Designing a minibinder for a PadR family regulator

The target is a PadR family transcriptional regulator from Pseudonocardia.

Target sequence: MLPRLGLAEWVVLAVAGERPVHGFAVAALTAADGELGRVWQIPRPVVYRAIGRLVDAGLITAEAVETKGGPPRTLYAATTTGRGHVDAWLNTPVPHVRDLRSEFLLKLAVLHRHGRDATALVDAQRRELAPIVAALRAEQDRAGRAGDGGADEFDRMLAAWRRTSAEAALAFLDEL

Starting binder: NEKLDEEEEKAYDKVLKPFDKLKERIKDDDDLYDKAEESLQEALKKTNFKDLRKMEKKFNELREKLERLIGR

Folding the sequences together gives this model.
Amino acid sequence: MLPRLGLAEWVVLAVAGERPVHGFAVAALTAADGELGRVWQIPRPVVYRAIGRLVDAGLITAEAVETKGGPPRTLYAATTTGRGHVDAWLNTPVPHVRDLRSEFLLKLAVLHRHGRDATALVDAQRRELAPIVAALRAEQDRAGRAGDGGADEFDRMLAAWRRTSAEAALAFLDEL
Amino acid sequence: NEKLDEEEEKAYDKVLKPFDKLKERIKDDDDLYDKAEESLQEALKKTNFKDLRKMEKKFNELREKLERLIGR
């Protein structure tokens, strides 16, 4: 079972699980021009709050490291438990269409960063999304049969919006 | 460098934390939640956290728009 972590906590944990890192290095990765932030930005204050929560939860450790002539810096590293959670997280599809743009793409970016194959995650994600798309198609068919008046017309437009958005996500997954 | 400066702390308290609370209120509306997420990403792209007045202005504009959509 995956622990209940926010997206910022997962991303910090994944980066700290690669190798020991400084907080500012994680924040640089999630900044707008960083490797992860160009996909989905996580603001620096959110990153530092996530680090604190991960330390408190025992998923990363903090070590003060001496620097020549300057103040000590803190190096964060994932525990064995934390790394196990990251592995599970990277293999788990996101449950909602809205999370594809953020969490799913970040999982792909993490896997890519490590040279790891994403096929299993992509296949799992397609399996998760397929019944959602099927349900939205069925809902649009019912809305199309409901008649020709006001609220029914708006309902059909909403159903079409939701269906086409989910279908675009599925098409994207098929290209991977 | 190793810690958040005063403006970053204020940005979290005045903008990011309240925005997260607003997202929780709309989490069951996938369309509105997605719009809120994308709008914040756009605002973060156009500002940096060293310009708190710009951050607060963008957030207040977004919050007012979202509150109208949820009936507040």

All structures here are modeled, and every verdict on binding is a prediction from a computed score, with nothing measured.

How does K3E + Y33W + D34Y compare with the starting binder, our initial reference? Binder K3 makes a backbone hydrogen bond to target R44, while Y33 rests against target R98 and D34 grazes it. Predicted affinity is much lower. E3 keeps the backbone bond, but both new rings turn to target R4, and the binder shifts, losing N1's hydrogen bonds and E9's salt bridge to target R49. The bulkier rings may be responsible, though no replacement is isolated.

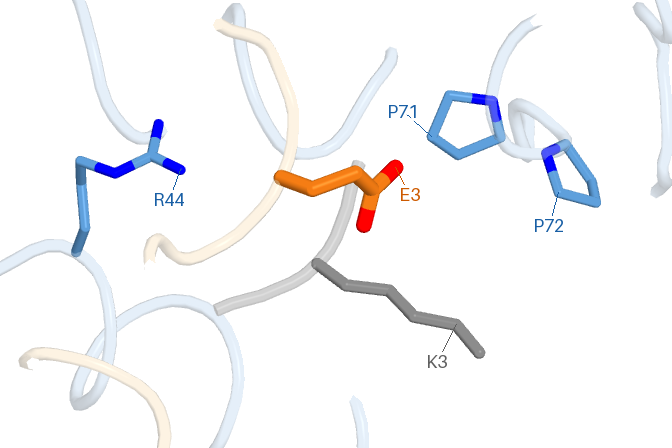
K3E near target R44, P71 and P72, with the old side chain gray, the new one orange and target residues blue. Dashes in these pictures mark polar contacts in a single prediction; the text goes by what most predictions agree on, which may be fewer bonds.

What does E8R do to the unchanged reference? E8, in the binder's first helix, lies against target R44 and forms a salt bridge with it. The result is a large predicted loss. The model cannot place this variant reliably, probably because an attractive charge pair becomes two repelling arginines.

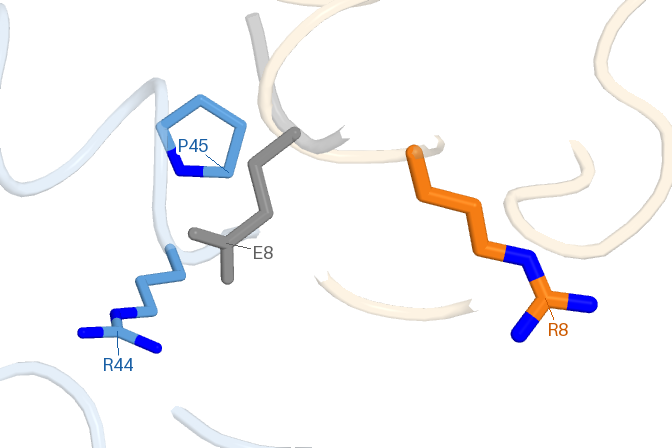
E8R beside target R44 and P45.

What happens with Q41L? The binder's Q41, in its second helix, touches target W40 and Q41 and hydrogen bonds to the latter's backbone. The replacement is expected to hurt badly, and no dependable pose emerges. Leucine is similar in size but lacks the amide, suggesting that the hydrogen bond matters.

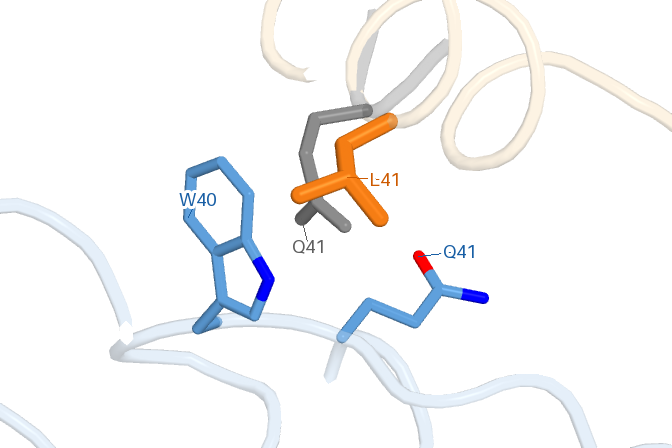
Q41L overlaid on the reference pose, near target W40 and Q41.

How does K3E + E37N + E38R fare? Binder K3 bonds to target R44 through its backbone, E37 sits against target W40, and E38 brushes target W40 and R101. Predicted affinity is higher, and this variant becomes the reference. N37 retains the W40 contact, R38 settles against R101, and E3 only skims target R44 and Y48. Trading two acids for an amide and a long arginine may improve packing, but the contacts give no clear explanation, and no single replacement can take the credit.

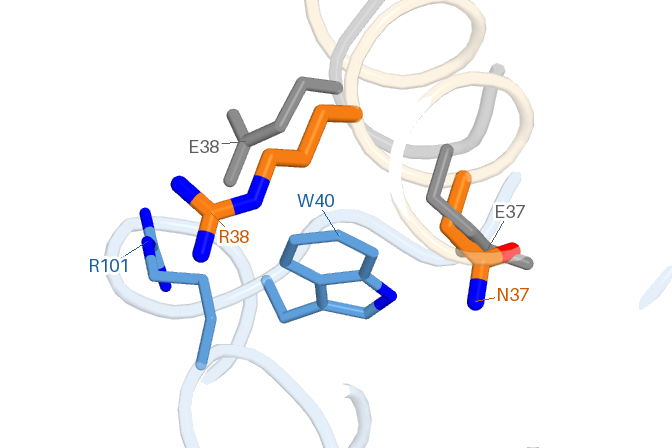
E37N and E38R beside target W40 and R101.

What is the effect of E8G? Binder E8 still forms its salt bridge with target R44. This variant is expected to be a far weaker binder, with no well-defined placement. Glycine adds no repulsion, so losing the bridge may be enough, although glycine can also loosen a helix.

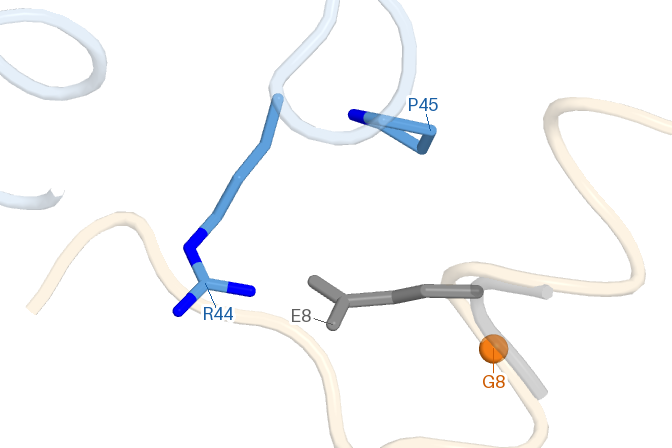
E8G overlaid on the reference pose, near target R44 and P45.

What about E8K + Y33H + Q41E? These binder positions supply the bridge to target R44, the ring against target R98, and the contacts with target W40 and Q41. The variant is far inferior by the computed score, and its pose is uncertain. Lysine would repel R44, histidine is a smaller ring, and glutamate lacks glutamine's hydrogen bond donor; any of these could contribute.

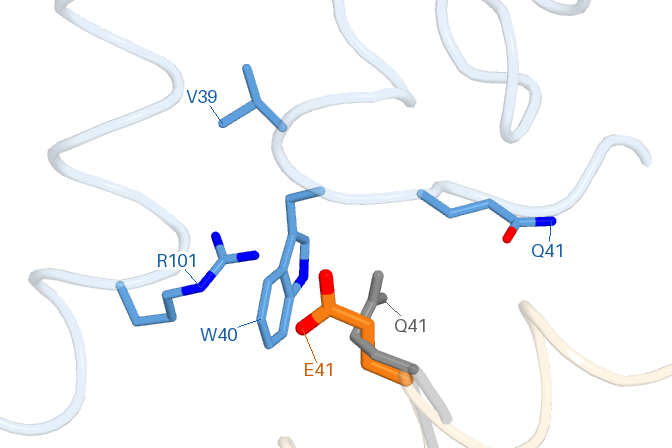
Q41E overlaid on the reference pose, near target W40, Q41 and R101.

Where does F49D lead? F49, in a binder loop, covers target P43 and P45. Predicted affinity is sharply lower, and the model finds no convincing complex. Proline rings offer a nonpolar surface that suits an aromatic partner and probably suits a small, charged aspartate poorly.

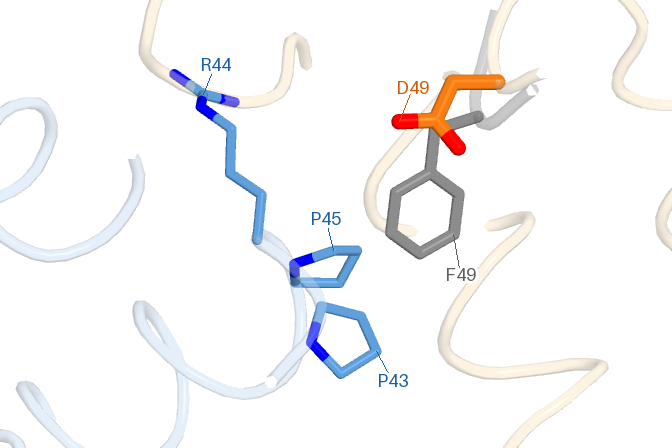
F49D overlaid on the reference pose, near target P43, R44 and P45.

How does E2R + E8L + Y33H compare? Binder E2 lies against target F24 and R73, E8 pairs with target R44, and Y33 leans on target R98. A large predicted loss follows, with no trustworthy pose. Removing the E8 bridge could suffice, though the new arginine near R73 and the smaller ring at 33 may add to it.

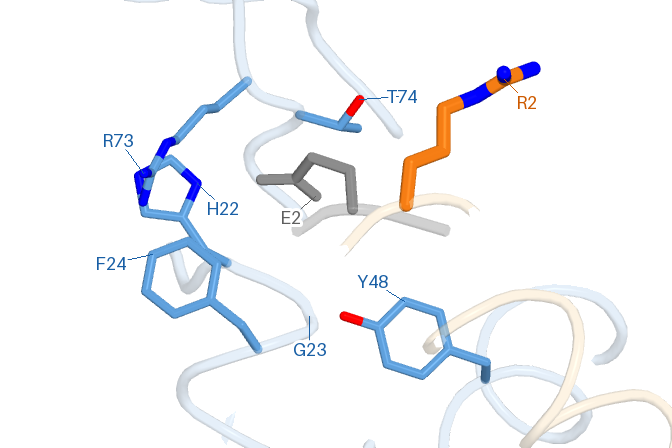
E2R overlaid on the reference pose, near target F24, Y48 and R73.

And E8L + D30A + K45E? Binder E8 and D30 form salt bridges with target R44 and R98 respectively, while K45 just reaches target Q41. The combination is expected to hurt greatly, and the binder's position is unresolved. Neither leucine nor alanine can pair with an arginine's charge, so two anchors probably go at once.

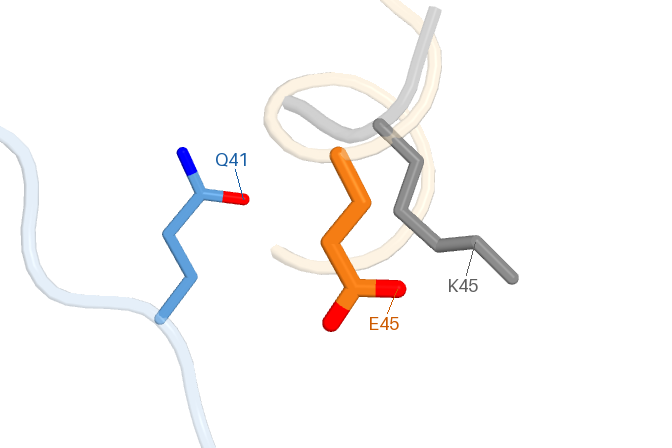
K45E overlaid on the reference pose, near target Q41.

What comes of E2D + D29E + Q41F? Binder E2 touches target F24 and R73, D29 grazes target R98, and Q41 meets target W40 and bonds to the backbone of target Q41. Predicted affinity is far lower, without a reliable pose. The acid swaps preserve charge, making the loss of the amide the likeliest cause, as with Q41L.

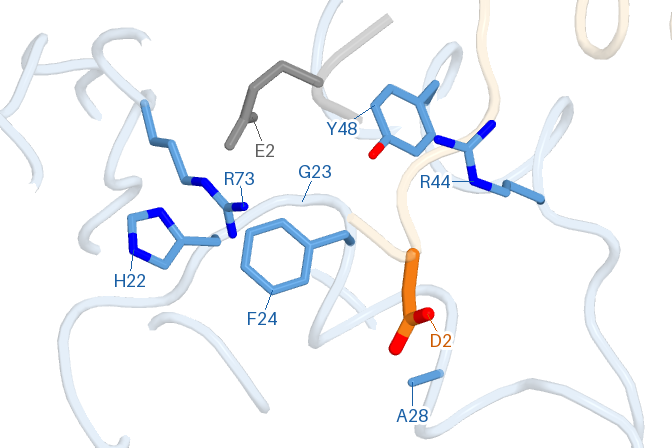
E2D overlaid on the reference pose, near target F24, R44 and R73.

How does E3F + Q41N + K58V turn out? Binder E3 lightly contacts target R44 and Y48, Q41 holds its bond to the target backbone, and K58, in the third helix, has no lasting target contact. The variant is expected to be a much weaker binder, and its placement is doubtful. Asparagine keeps an amide but may be too short to make the bond; the other replacements prevent a firm conclusion.

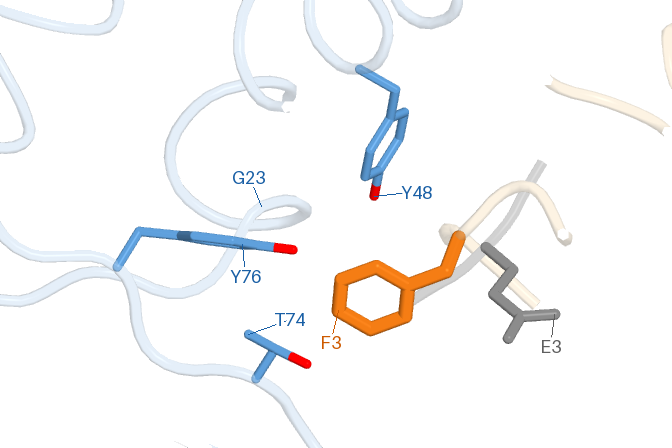
E3F near target G23, Y48, T74 and Y76.

What does N1D + E9L + R38K bring? Binder N1 makes backbone hydrogen bonds to target R44 and Y48, E9 bridges to target R49, and R38 lies against target R101. It brings a large predicted loss. The binder shifts: D1 meets target F24, L9 meets target Y48, and K38 has no stable partner. Binder D13 gains a salt bridge to target R53, but this apparently cannot offset the losses, which include the bridges from both E8 and E9.

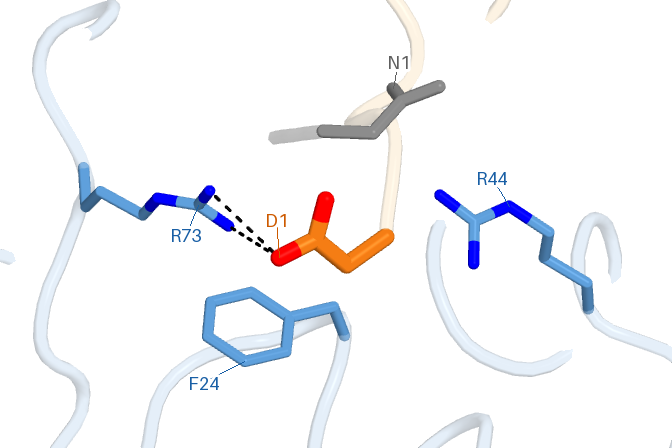
N1D near target F24, R44 and R73.

What happens with Y12D + K27L + F49L? Binder Y12 spans target P45, V46 and R49, K27 bonds through its backbone to target R98, and F49 covers target P43 and P45. By the computed score the variant is far inferior, and no clear pose forms. Removing both aromatic rings probably strips too much cover from the nonpolar patch, though their separate effects are unknown.

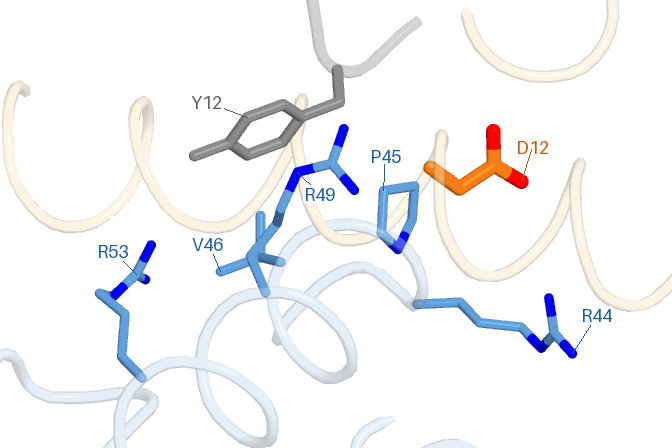
Y12D overlaid on the reference pose, near target P45, V46 and R49.

How does L44N fare? L44, in the binder's second helix, rests on target Q41 and P43. The result is a predicted gain, and this variant becomes the reference. N44 itself only brushes target Q41, and binder F49 leaves target P45. However, binder N48 now touches target A31 and hydrogen bonds to the backbone of A32, while binder R38 gains contact with target W40. The benefit seems indirect, perhaps because asparagine lets the neighboring loop settle differently.

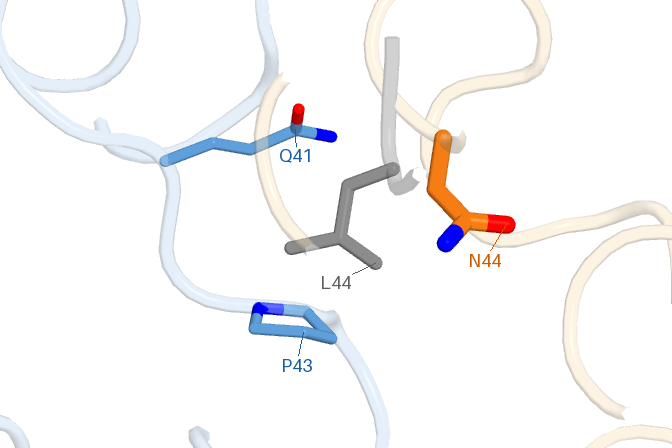
L44N beside target Q41 and P43.

What is the effect of D30N? Binder D30 lies against target R98 and forms a salt bridge with it. Predicted affinity is much lower, and the model loses a definite pose. Asparagine has nearly the same shape without the charge, which points to the charge as the important feature.

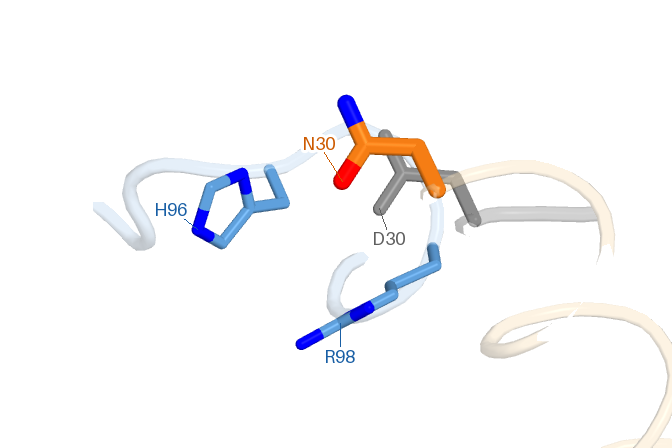
D30N overlaid on the reference pose, near target H96 and R98.

And what of Y33S? Binder Y33 lays its ring against target R98. The replacement is expected to hurt severely, leaving no credible pose. A broad aromatic face suits an arginine side chain, and serine is probably too small to substitute.

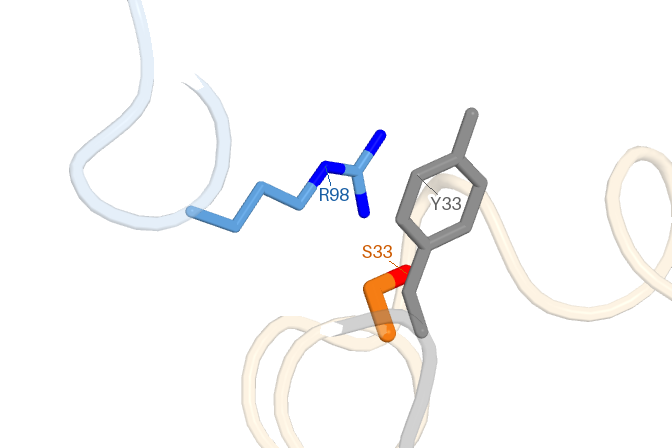
Y33S overlaid on the reference pose, near target R98.

The best design overall carries K3E + E37N + E38R + L44N. It has a confidently modeled interface, and its predicted affinity is much higher than the starting binder's.

Final binder: NEELDEEEEKAYDKVLKPFDKLKERIKDDDDLYDKANRSLQEANKKTNFKDLRKMEKKFNELREKLERLIGR

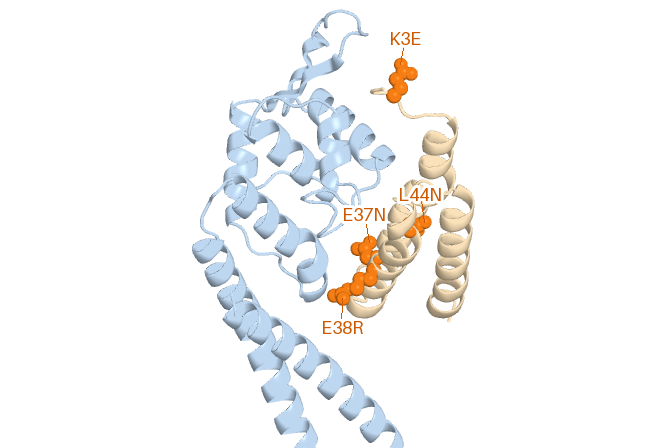
The final complex, with the target pale blue, the binder pale orange and side chains that differ from the start as orange spheres.

What does this target want from a binder? The predictions favor acids facing its arginines: binder E8 at R44 and D30 at R98, and probably E9 at R49, which is never changed alone. They favor tyrosine at binder 33 against R98, and glutamine at binder 41, beside target W40 and bonded to the backbone of target Q41. The target's P43, P45 and V46 patch appears to need nonpolar cover, supplied by binder F49, Y12, L4 and L16, of which only F49 is tested alone.

The predictions also favor asparagine over leucine at binder 44, and E3, N37 and R38 as a set, even though R38 lies near the like charge of target R101. They argue against neutralizing or reversing the anchoring acids, losing the glutamine at 41, or replacing the interface rings with small polar side chains.